The target is the bacterial RNA polymerase-binding transcription factor CarD.

Target sequence: MFKNFRVGDMTVYPTQGVAEVLGIESREVAGNQTTFYMLRLIDSDRRIMIPLNKALSVGLRQVISEDEVQAVMGLLKTKPAKLTRQNWNRRYRGYLDKLKTGSLYDVAEVLRDLYLLRYEKPLSFGEKRLLDTARELLTTEISVATSADMKGIQDEIDDIFPPPEYELQAAAKNAEEDSTPSKKS

Starting minibinder sequence: QEDEYDIEVKLEVDDNGNFVARLTINKNGRRWEFEVILEWDMSEEEIEELARDFLEEFMREMERQ

This is the structural model for those sequences.
């Protein structure tokens, strides 16, 4: 047991986000007492019960500090010397593996890399889902860590990664088409 | 006599290799989800007993609201 949580603590469950410890309760399983963390994800009514002896292996951890938030946001602004040159299946697996580590630094790397890939070409459906997942994980934890509004954090991220030109051109085209048929003389 | 609940239980292995019981309770358009991390050596009877215990506790909590 590397780290013990108390009732009322916020903890991070990898890939699923920030949860509140509602209780610490024992049950008898196969003649043995097993103690569980009773968690509730803060953005839903989902509850997760985790044996204390499995907390480390599932990757439960504390919410990052405000100093760590600054480091994570700084990581988003770094540009790697190269994006991965691996094929899609290996790249996708690598992103999933990073999300599973539960490290917000790894989540930020996935988010940054997917945002940067977006400038080369439109993201695939799978890449969009990974980007959305990474974005949600990052913004939710930073919001809890800093007691800041999620929209403000999302705006900061959007400022780091402005939309690529093809998205701006598509938006301009959609606006032109919408205005052309209804009010043209 | 009792409130009608639609309860679904699934056993699965998640992406991290954890053995998991997922319970979904639906009642009157409200949905609750529970996830219980299990031990690999638990029998189906042990899993059912544990899931029932957590479910019963939750149902008692709901009745006190």
């Amino acid at each position: 047991m590397f780290k013990n949580f108390r009732v009322g603590d916020m903890t991070v469950y990898p890939t699923q986000g920030v949860a509140e410890v509602l209780g610490i309760e024992s049950r008898e399983v196969a003649g043995n007492q097993t103690t569980f963390y009773m968690l509730r994800l803060i953005d839903s009514d989902r509850r997760i019960m985790i044996p204390l002896n499995k907390a480390l292996s599932v990757g439960l951890r504390q919410v990052i500090s405000e100093d760590e938030v600054q480091a994570v946001m700084g990581l988003l602004k770094t540009k790697p010397a190269k994006l991965t040159r691996q094929n899609w299946n290996r790249r996708y697996r690598g992103y999933l593996d990073k999300l599973k580590t539960g490290s917000l630094y790894d989540v930020a790397e996935v988010l940054r890399d997917l945002y940067l890939l977006r400038y080369e070409k439109p993201l695939s459906f799978g890449e969009k889902r990974l980007l959305d997942t990474a974005r949600e994980l990052l913004t939710t934890e930073i919001s809890v860590a800093t007691s800041a509004d999620m929209k403000g954090i999302q705006d900061e991220i959007d400022d780091i990664f402005p939309p690529p030109e093809y998205e701006l051109q598509a938006a301009a085209k959609n606006a032109e088409e919408d205005s052309t048929p209804s009010k043209k003389s | 006599q009792e409130d009608e609940y639609d309860i679904e239980v699934k056993l699965e292995v998640d992406d991290n290799g954890n053995f998991v019981a997922r319970l979904t309770i639906n009642k009157n358009g409200r949905r609750w989800e529970f996830e219980v991390i299990l031990e690999w050596d638990m029998s189906e009877e042990e899993i059912e007993e544990l899931a029932r215990d957590f479910l019963e506790e939750f149902m008692r909590e709901m009745e006190r609201q």

All structures and binding changes here are computed predictions, not measurements.

Q: The binder's Arg22 lies near the target's like-charged Arg46, while its Ile37 pairs backbones with target Met49 and rests against Ile50, Pro51 and Lys54. Is p.Arg22Glu + p.Ile37Arg predicted to hurt the interaction?

A: Yes, severely, so the starting design remains the current lead. No reliable binding arrangement emerges. Glu22 ought to relieve a repulsion, which makes the new positive charge near target Lys54 the likelier problem, though the substitutions are not separated.

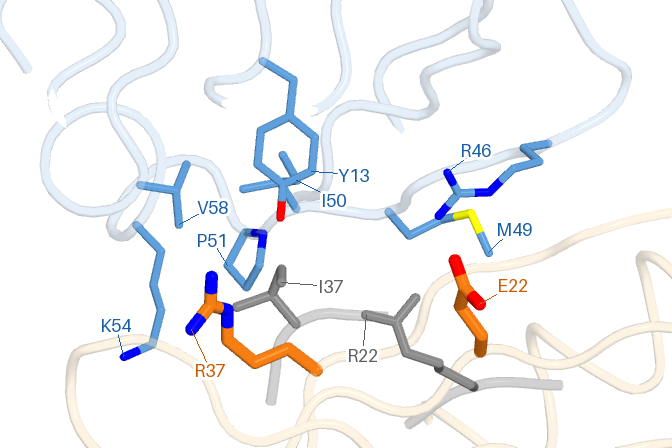
Binder p.Arg22Glu + p.Ile37Arg overlaid on the earlier pose near target Arg46, Met49, Pro51 and Lys54, with old side chains gray, new ones orange and target residues blue. The close-ups each come from a single predicted structure, whose polar contacts are dashed; the text counts only contacts that most of the models share.

Q: Binder strand residues Asp14 and Arg30 only graze target Tyr13 and Asp45, respectively. Does p.Asp14Gly + p.Arg30His reduce predicted affinity?

A: Yes, it seems to fall sharply, and the candidate is dropped. It cannot be placed with confidence. Such faint contacts hardly explain this, although glycine may weaken the binder's own sheet.

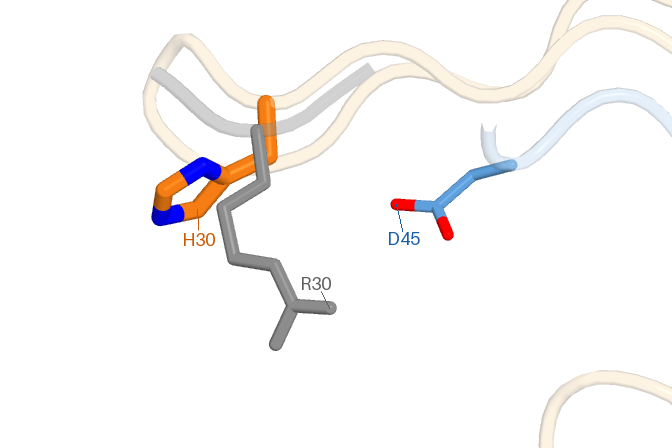
Binder p.Arg30His overlaid on the earlier pose beside target Asp45.

Q: In a binder loop, Asp15 lies against target Lys100 and shares a backbone hydrogen bond with it. With p.Asp15Glu, would the modelled binder hold on more firmly?

A: No, about as firmly as before, and Asp15 stays. Glutamate keeps the same contacts, suggesting that either acid length suits this lysine.

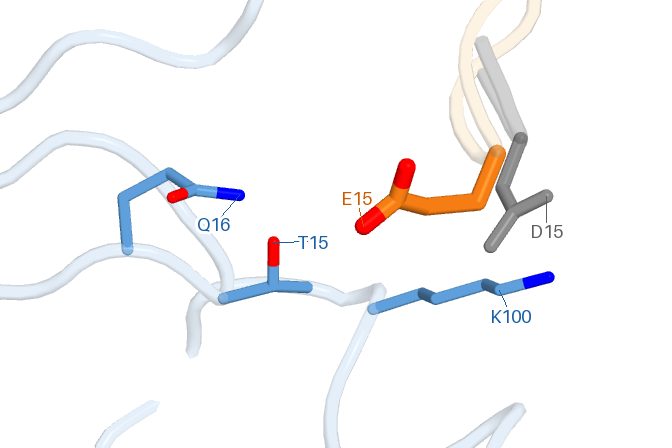
Binder p.Asp15Glu with target Thr15, Gln16 and Lys100.

Q: On the binder's third strand, Glu33 and Glu35 form salt bridges with target Arg46 and backbone hydrogen bonds with Arg47. Glu35 also pairs with target Met49, hydrogen-bonds to Tyr13 and touches Ile48. Is p.Glu33Asp + p.Glu35Arg harmful or helpful to the predicted complex?

A: Very harmful, and neither substitution is kept. No dependable complex is found. Shortening one acid and reversing the other's charge probably leaves the strand poorly matched to target Arg46.

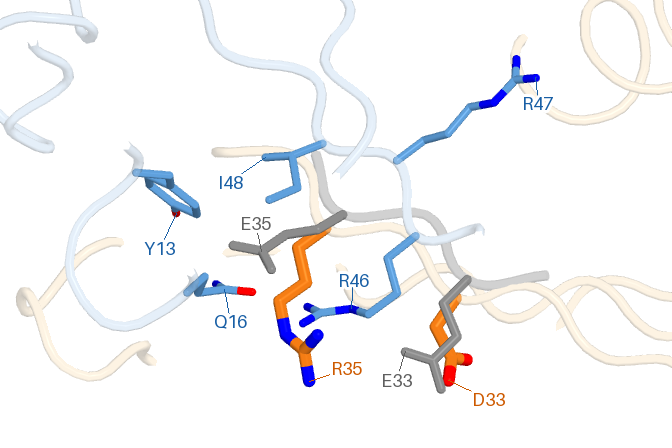
Binder p.Glu33Asp + p.Glu35Arg overlaid on the earlier pose near target Tyr13, Arg46, Arg47 and Ile48.

Q: Asp53, in the binder's helix, lies against target Arg27 and forms a salt bridge with it. How does p.Asp53Ser affect the computed favourability of binding?

A: It goes up, and this candidate becomes the current lead. Ser53 hydrogen-bonds to the same arginine. Binder Glu57 already offers that arginine a negative charge, so a small, neutral partner may fit better than another acid.

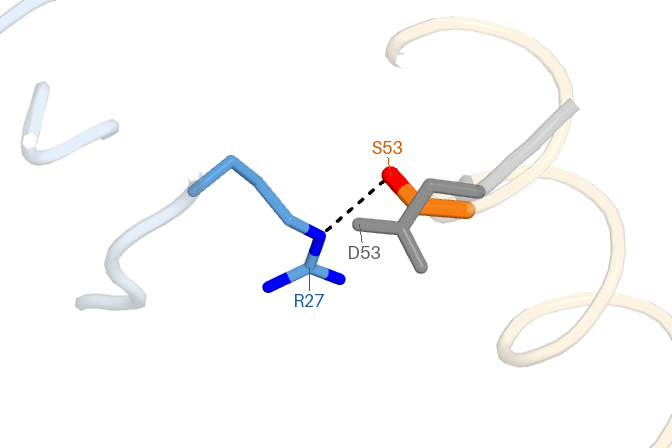
Binder p.Asp53Ser beside target Arg27.

Q: That helical Glu57 bridges to target Arg27 but also sits near the acidic target Glu25. Is p.Glu57Tyr expected to hurt the interaction?

A: No, it probably stays the same, and Glu57 is retained. The tyrosine lies against target Glu25 and Met38, while target Met49 exchanges binder Phe34 for Phe58 as a neighbour. New packing and relief from repulsion plausibly offset the lost salt bridge.

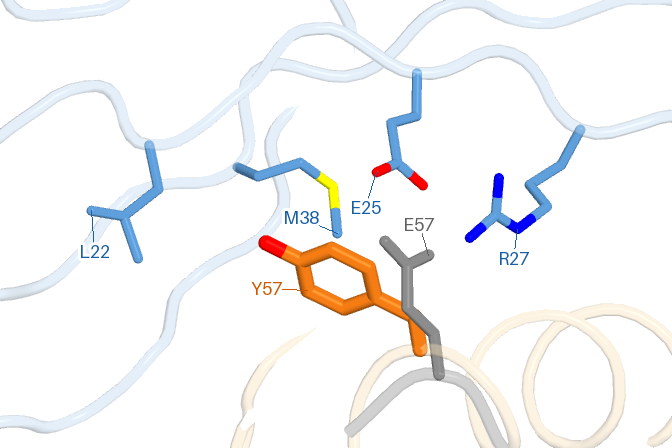
Binder p.Glu57Tyr among target Leu22, Glu25, Arg27 and Met38.

Q: Leu38, in the loop after the binder's third strand, just brushes target Lys54. Does p.Leu38Tyr reduce modelled affinity?

A: Yes, steeply, so leucine stays. Tyr38 finds no consistent target partner, binder Glu39 loses its packing with target Lys54, and binder Glu57 loses its bridge to Arg27. The damage may be indirect, with the bulky ring disturbing the binder's shape.

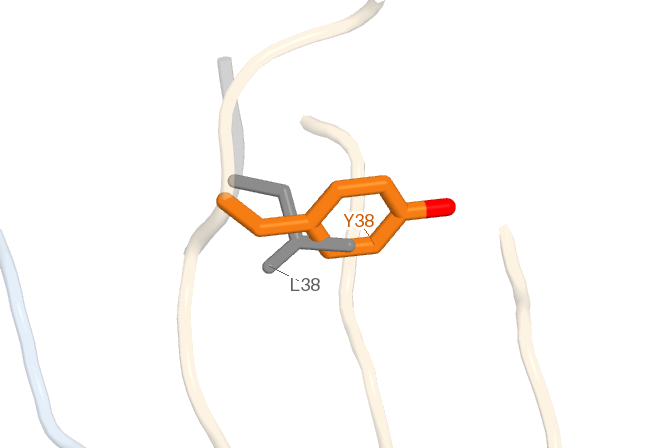
Binder p.Leu38Tyr, with no target residue close enough to draw.

Q: Trp40, in the same binder loop, has no consistent contact with the target. Would p.Trp40Tyr give a firmer predicted grip?

A: Yes, firmer, making this the current lead. Tyr40 itself only skims target Asn32. Elsewhere, binder Glu39 gives up packing with target Lys54 and hydrogen-bonds to Thr34, while binder Glu49 and Asp15 settle against target Val29 and Lys100, respectively. The smaller ring may let the binder seat itself better.

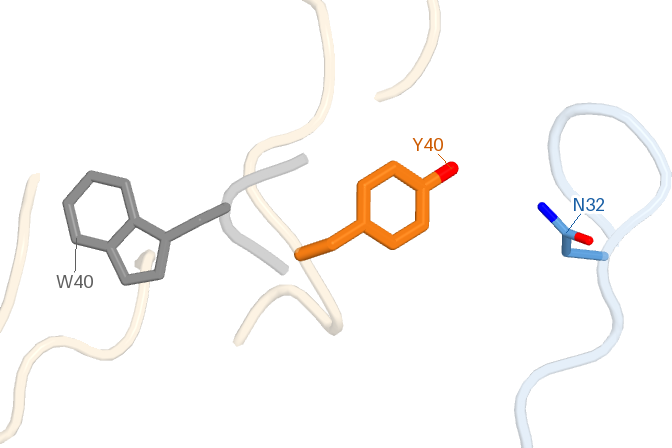
Binder p.Trp40Tyr near target Asn32.

Q: Phe34, on the binder's third strand, rests on target Arg47 and Met49, and the binder's helical Glu46 lies against target Val29 and Ala30. Is p.Phe34Asp + p.Glu46Val harmful or helpful to the modelled complex?

A: Strongly harmful, and the pair is discarded. Asp34 keeps both neighbours and adds a salt bridge to target Arg47, but Val46 scarcely reaches its partners, and binder Glu49 loses target Val29. The bridge apparently cannot repay the loss of an aromatic ring, the poorer helix packing, or both.

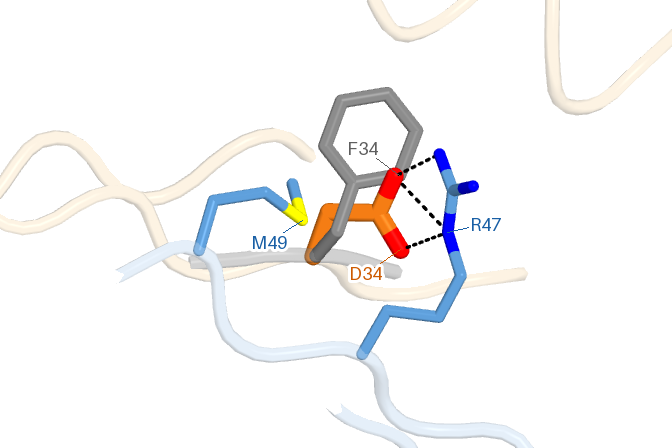
Binder p.Phe34Asp with target Arg47 and Met49.

Q: Binder Ile37 pairs backbones with target Met49 and nestles among Ile50, Pro51, Lys54 and Val58, while binder Leu38 grazes that lysine. How does p.Ile37Lys + p.Leu38Tyr affect the predicted favourability of binding?

A: It plunges, leaving the current lead unchanged. No trustworthy pose is obtained. Lysine looks ill-suited to a mostly nonpolar patch that already holds a positive charge, but Tyr38 was very damaging alone, so the effect of Lys37 is unresolved.

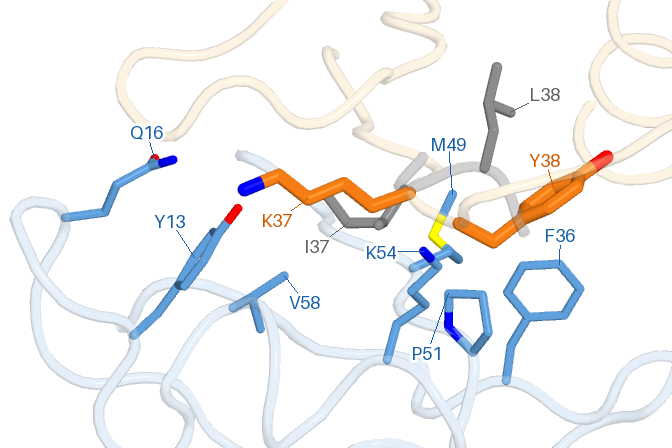
Binder p.Ile37Lys + p.Leu38Tyr overlaid on the earlier pose near target Met49, Pro51, Lys54 and Val58.

Q: The binder's loop residue Asn16 makes glancing contact with target Ser57. Is p.Asn16Gln likely to hurt the computed interaction?

A: No, it is essentially unchanged, and Asn16 stays. Glutamine touches the serine just as lightly, and binder Glu33 gains packing with target Arg46. This peripheral site seems to accept either amide.

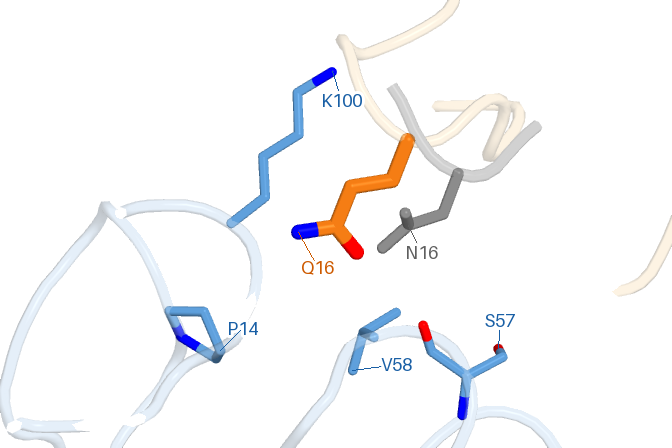
Binder p.Asn16Gln with target Pro14, Ser57, Val58 and Lys100.

Q: Binder Glu35 bridges to target Arg46, touches Ile48 and pairs backbones with Arg47 and Met49. Does p.Glu35Arg alone reduce predicted affinity?

A: Yes, drastically, and it is rejected. Again no convincing arrangement appears, so this substitution could account for the earlier failure alongside Asp33. A positive side chain facing target Arg46 probably hinders the strands from pairing.

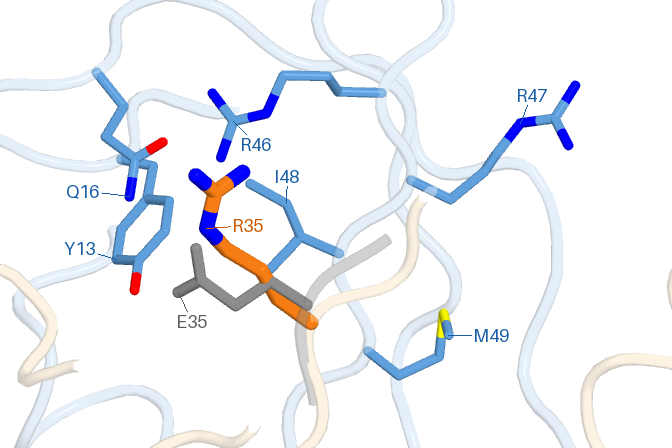
Binder p.Glu35Arg overlaid on the earlier pose near target Tyr13, Arg46, Arg47, Ile48 and Met49.

Q: The binder's Leu38 still makes only slight contact with target Lys54. Would the modelled binder hold on more firmly with p.Leu38Phe?

A: No, far less firmly, and leucine is kept. Phe38 also grazes the lysine, but binder Ile37 loses it, binder Glu39 loses its hydrogen bond to target Thr34, and packing around target Val29 shifts. Since both phenylalanine and tyrosine fare badly, the ring's size or shape is a likelier cause than the hydroxyl.

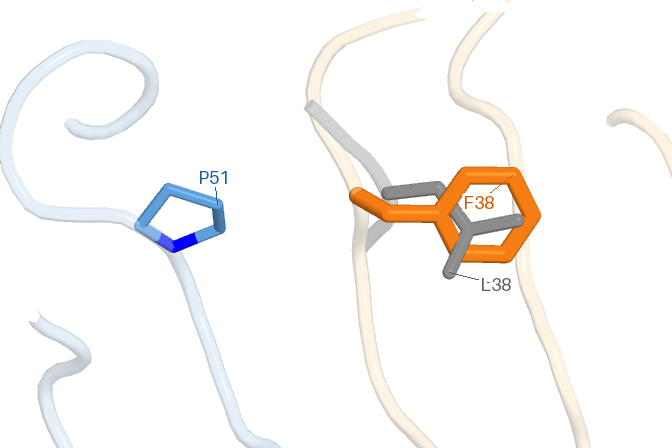
Binder p.Leu38Phe near target Pro51.

Q: Binder Glu35 has its salt bridge to target Arg46 and its packing with Ile48, while binder Glu57 lies between an attractive target Arg27 and a repulsive Glu25. Is p.Glu35Met + p.Glu57Asp harmful or helpful to the predicted complex?

A: Helpful, and both enter the current lead. Met35 gives up the salt bridge, preserves the backbone pairing and fits against target Tyr13 and Ile48. Asp57 keeps the same charged neighbours as glutamate. Nonpolar packing by methionine is a plausible source of the gain, though neither substitution is tested alone. Evidently position 35 need not be acidic.

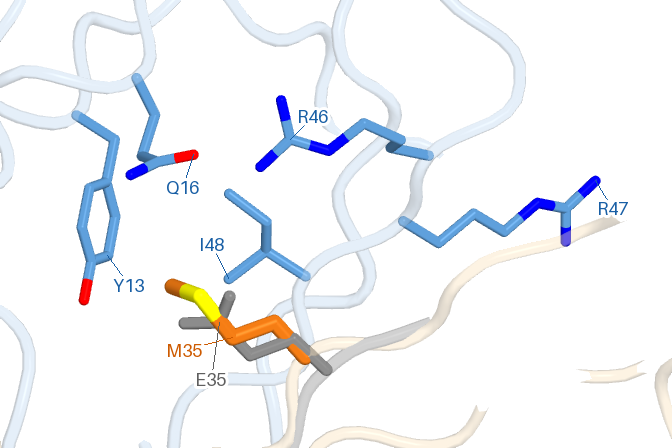
Binder p.Glu35Met with target Tyr13, Gln16, Arg46, Arg47 and Ile48.

Q: Asn18, on the binder's second strand, hydrogen-bonds to target Ser57, and Val36, on its third, touches target Met49. How does p.Asn18His + p.Val36Ile affect the computed favourability of binding?

A: It rises, and the candidate becomes the current lead. His18 keeps the hydrogen bond and lays its ring against target Ser57 and Val58, while Ile36 stays on Met49. Binder Arg22 is no longer close to target Arg46, although binder Asn16 loses a hydrogen bond to target Ser57 and binder Ile37 loses Val58. Both larger side chains may fill space better, and the credit cannot be divided.

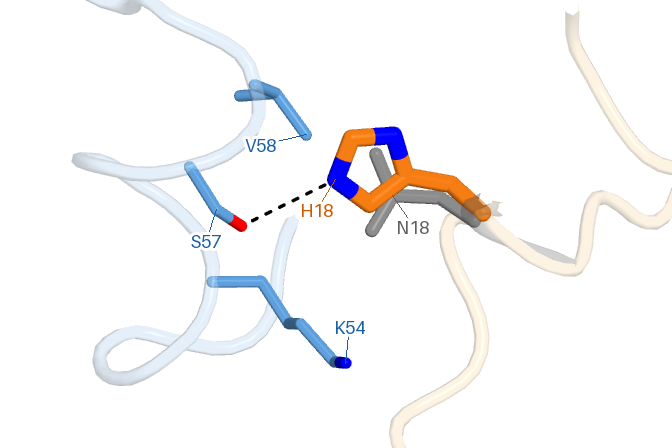
Binder p.Asn18His with target Lys54, Ser57 and Val58.

Q: The binder's helical Asp57 forms a salt bridge with target Arg27, close to Glu25. Is p.Asp57Pro predicted to hurt the interaction?

A: Yes, it likely does, so Asp57 stays. Proline hardly reaches the arginine. Binder Ser53 gains contact there, but binder Glu33, Glu46 and Glu61 lose their links to target Asp45, Ala30 and Arg47, respectively. Tyrosine gave up the salt bridge without penalty, so helix distortion by proline, with no compensating packing, is the likelier explanation.

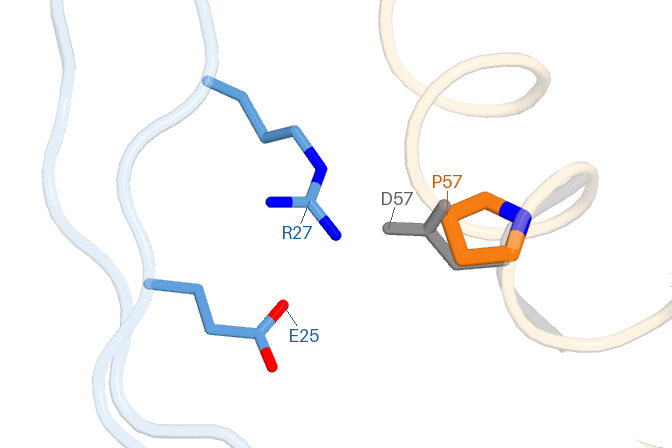
Binder p.Asp57Pro with target Glu25 and Arg27.

Q: Binder Ile36 leans on target Met49, and Glu61, late in the binder's helix, bridges to target Arg47. Does p.Ile36Leu + p.Glu61Lys reduce modelled affinity?

A: Yes, it seems to decrease, and neither is adopted. Leu36 adds contact with target Phe36, and Lys61 bridges to target Glu25 instead. However, binder Arg30, Trp32 and Glu33 all lose contacts with target Asp45, and binder Arg22 again approaches target Arg46. Either substitution may loosen that end of the paired strands.

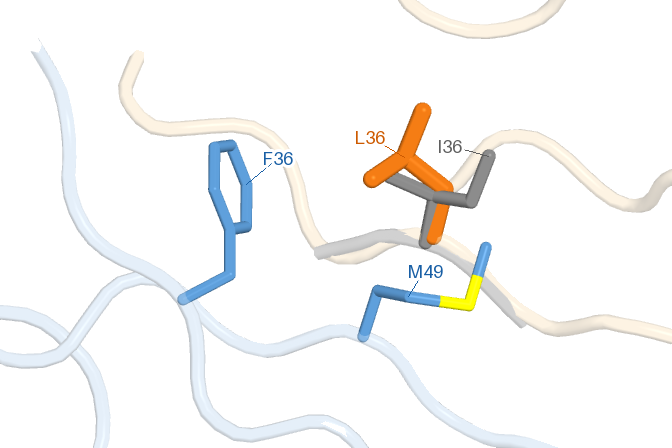
Binder p.Ile36Leu with target Phe36 and Met49.

Q: In the binder's helix, Glu49 touches target Val29, and Phe54 sits among target Arg27, Phe36, Met38 and Met49. With p.Glu49Asp + p.Phe54Gln, would the predicted hold be firmer?

A: No, much less firm, and the current lead stands. The binder adopts a different pose, in which neither new residue contacts the target consistently. Removing an aromatic anchor from a largely hydrophobic patch is the probable cause, though shortening residue 49 may contribute.

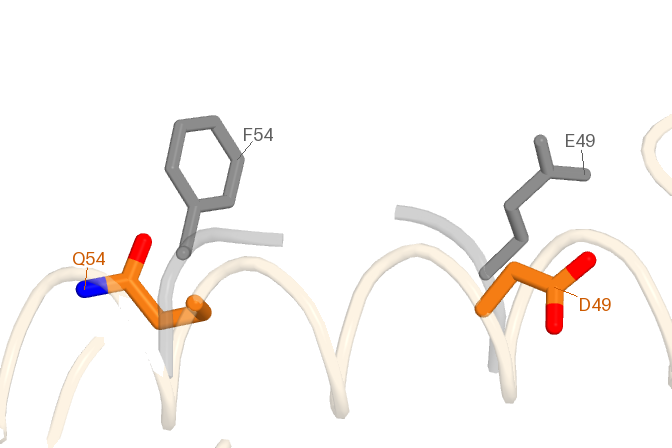
Binder p.Glu49Asp + p.Phe54Gln with the earlier binder overlaid on the new pose and no target residue close enough to draw.

The best design carries p.Asn18His + p.Glu35Met + p.Val36Ile + p.Trp40Tyr + p.Asp53Ser + p.Glu57Asp. It has a confidently modelled interface and is predicted to bind far better than the starting design.

Final minibinder sequence: QEDEYDIEVKLEVDDNGHFVARLTINKNGRRWEFMIILEYDMSEEEIEELARSFLEDFMREMERQ

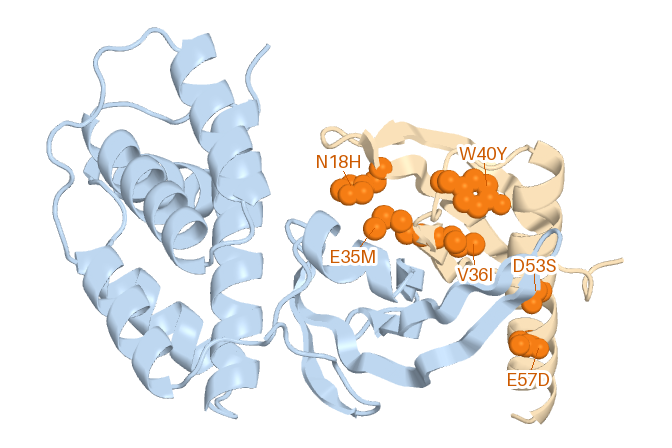
The whole final complex, with the target pale blue, the binder pale orange and side chains that differ from the start as orange spheres.

The predictions favor a binder whose residues 33 to 37 pair backbones with the target's Asp45 to Met49 stretch. Along that strand, the preferred design has an acid at 33 for target Arg46 and nonpolar side chains beyond it: Phe34 and Ile36 on target Met49, Met35 on Tyr13 and Ile48, and Ile37 on Ile50 and Pro51. The binder's helix covers the neighbouring surface with hydrophobic Leu50 and Phe54 around target Phe36, offers a small polar Ser53 to Arg27, and keeps Glu61 for Arg47. Binder position 57 accepts an acid or tyrosine. At the edges, the favored design has an acid at 15 for target Lys100, histidine at 18 for Ser57 and Val58, and tyrosine rather than tryptophan at 40.

The predictions most clearly disfavor arginine at binder position 35, aromatic rings at 38 and proline at 57. Positive charge at 37 and polar replacements for Phe34 or Phe54 also look unfavorable, although these appear only alongside other substitutions. Overall, the modelled target seems to reward intact strand pairing and close nonpolar packing more reliably than additional salt bridges.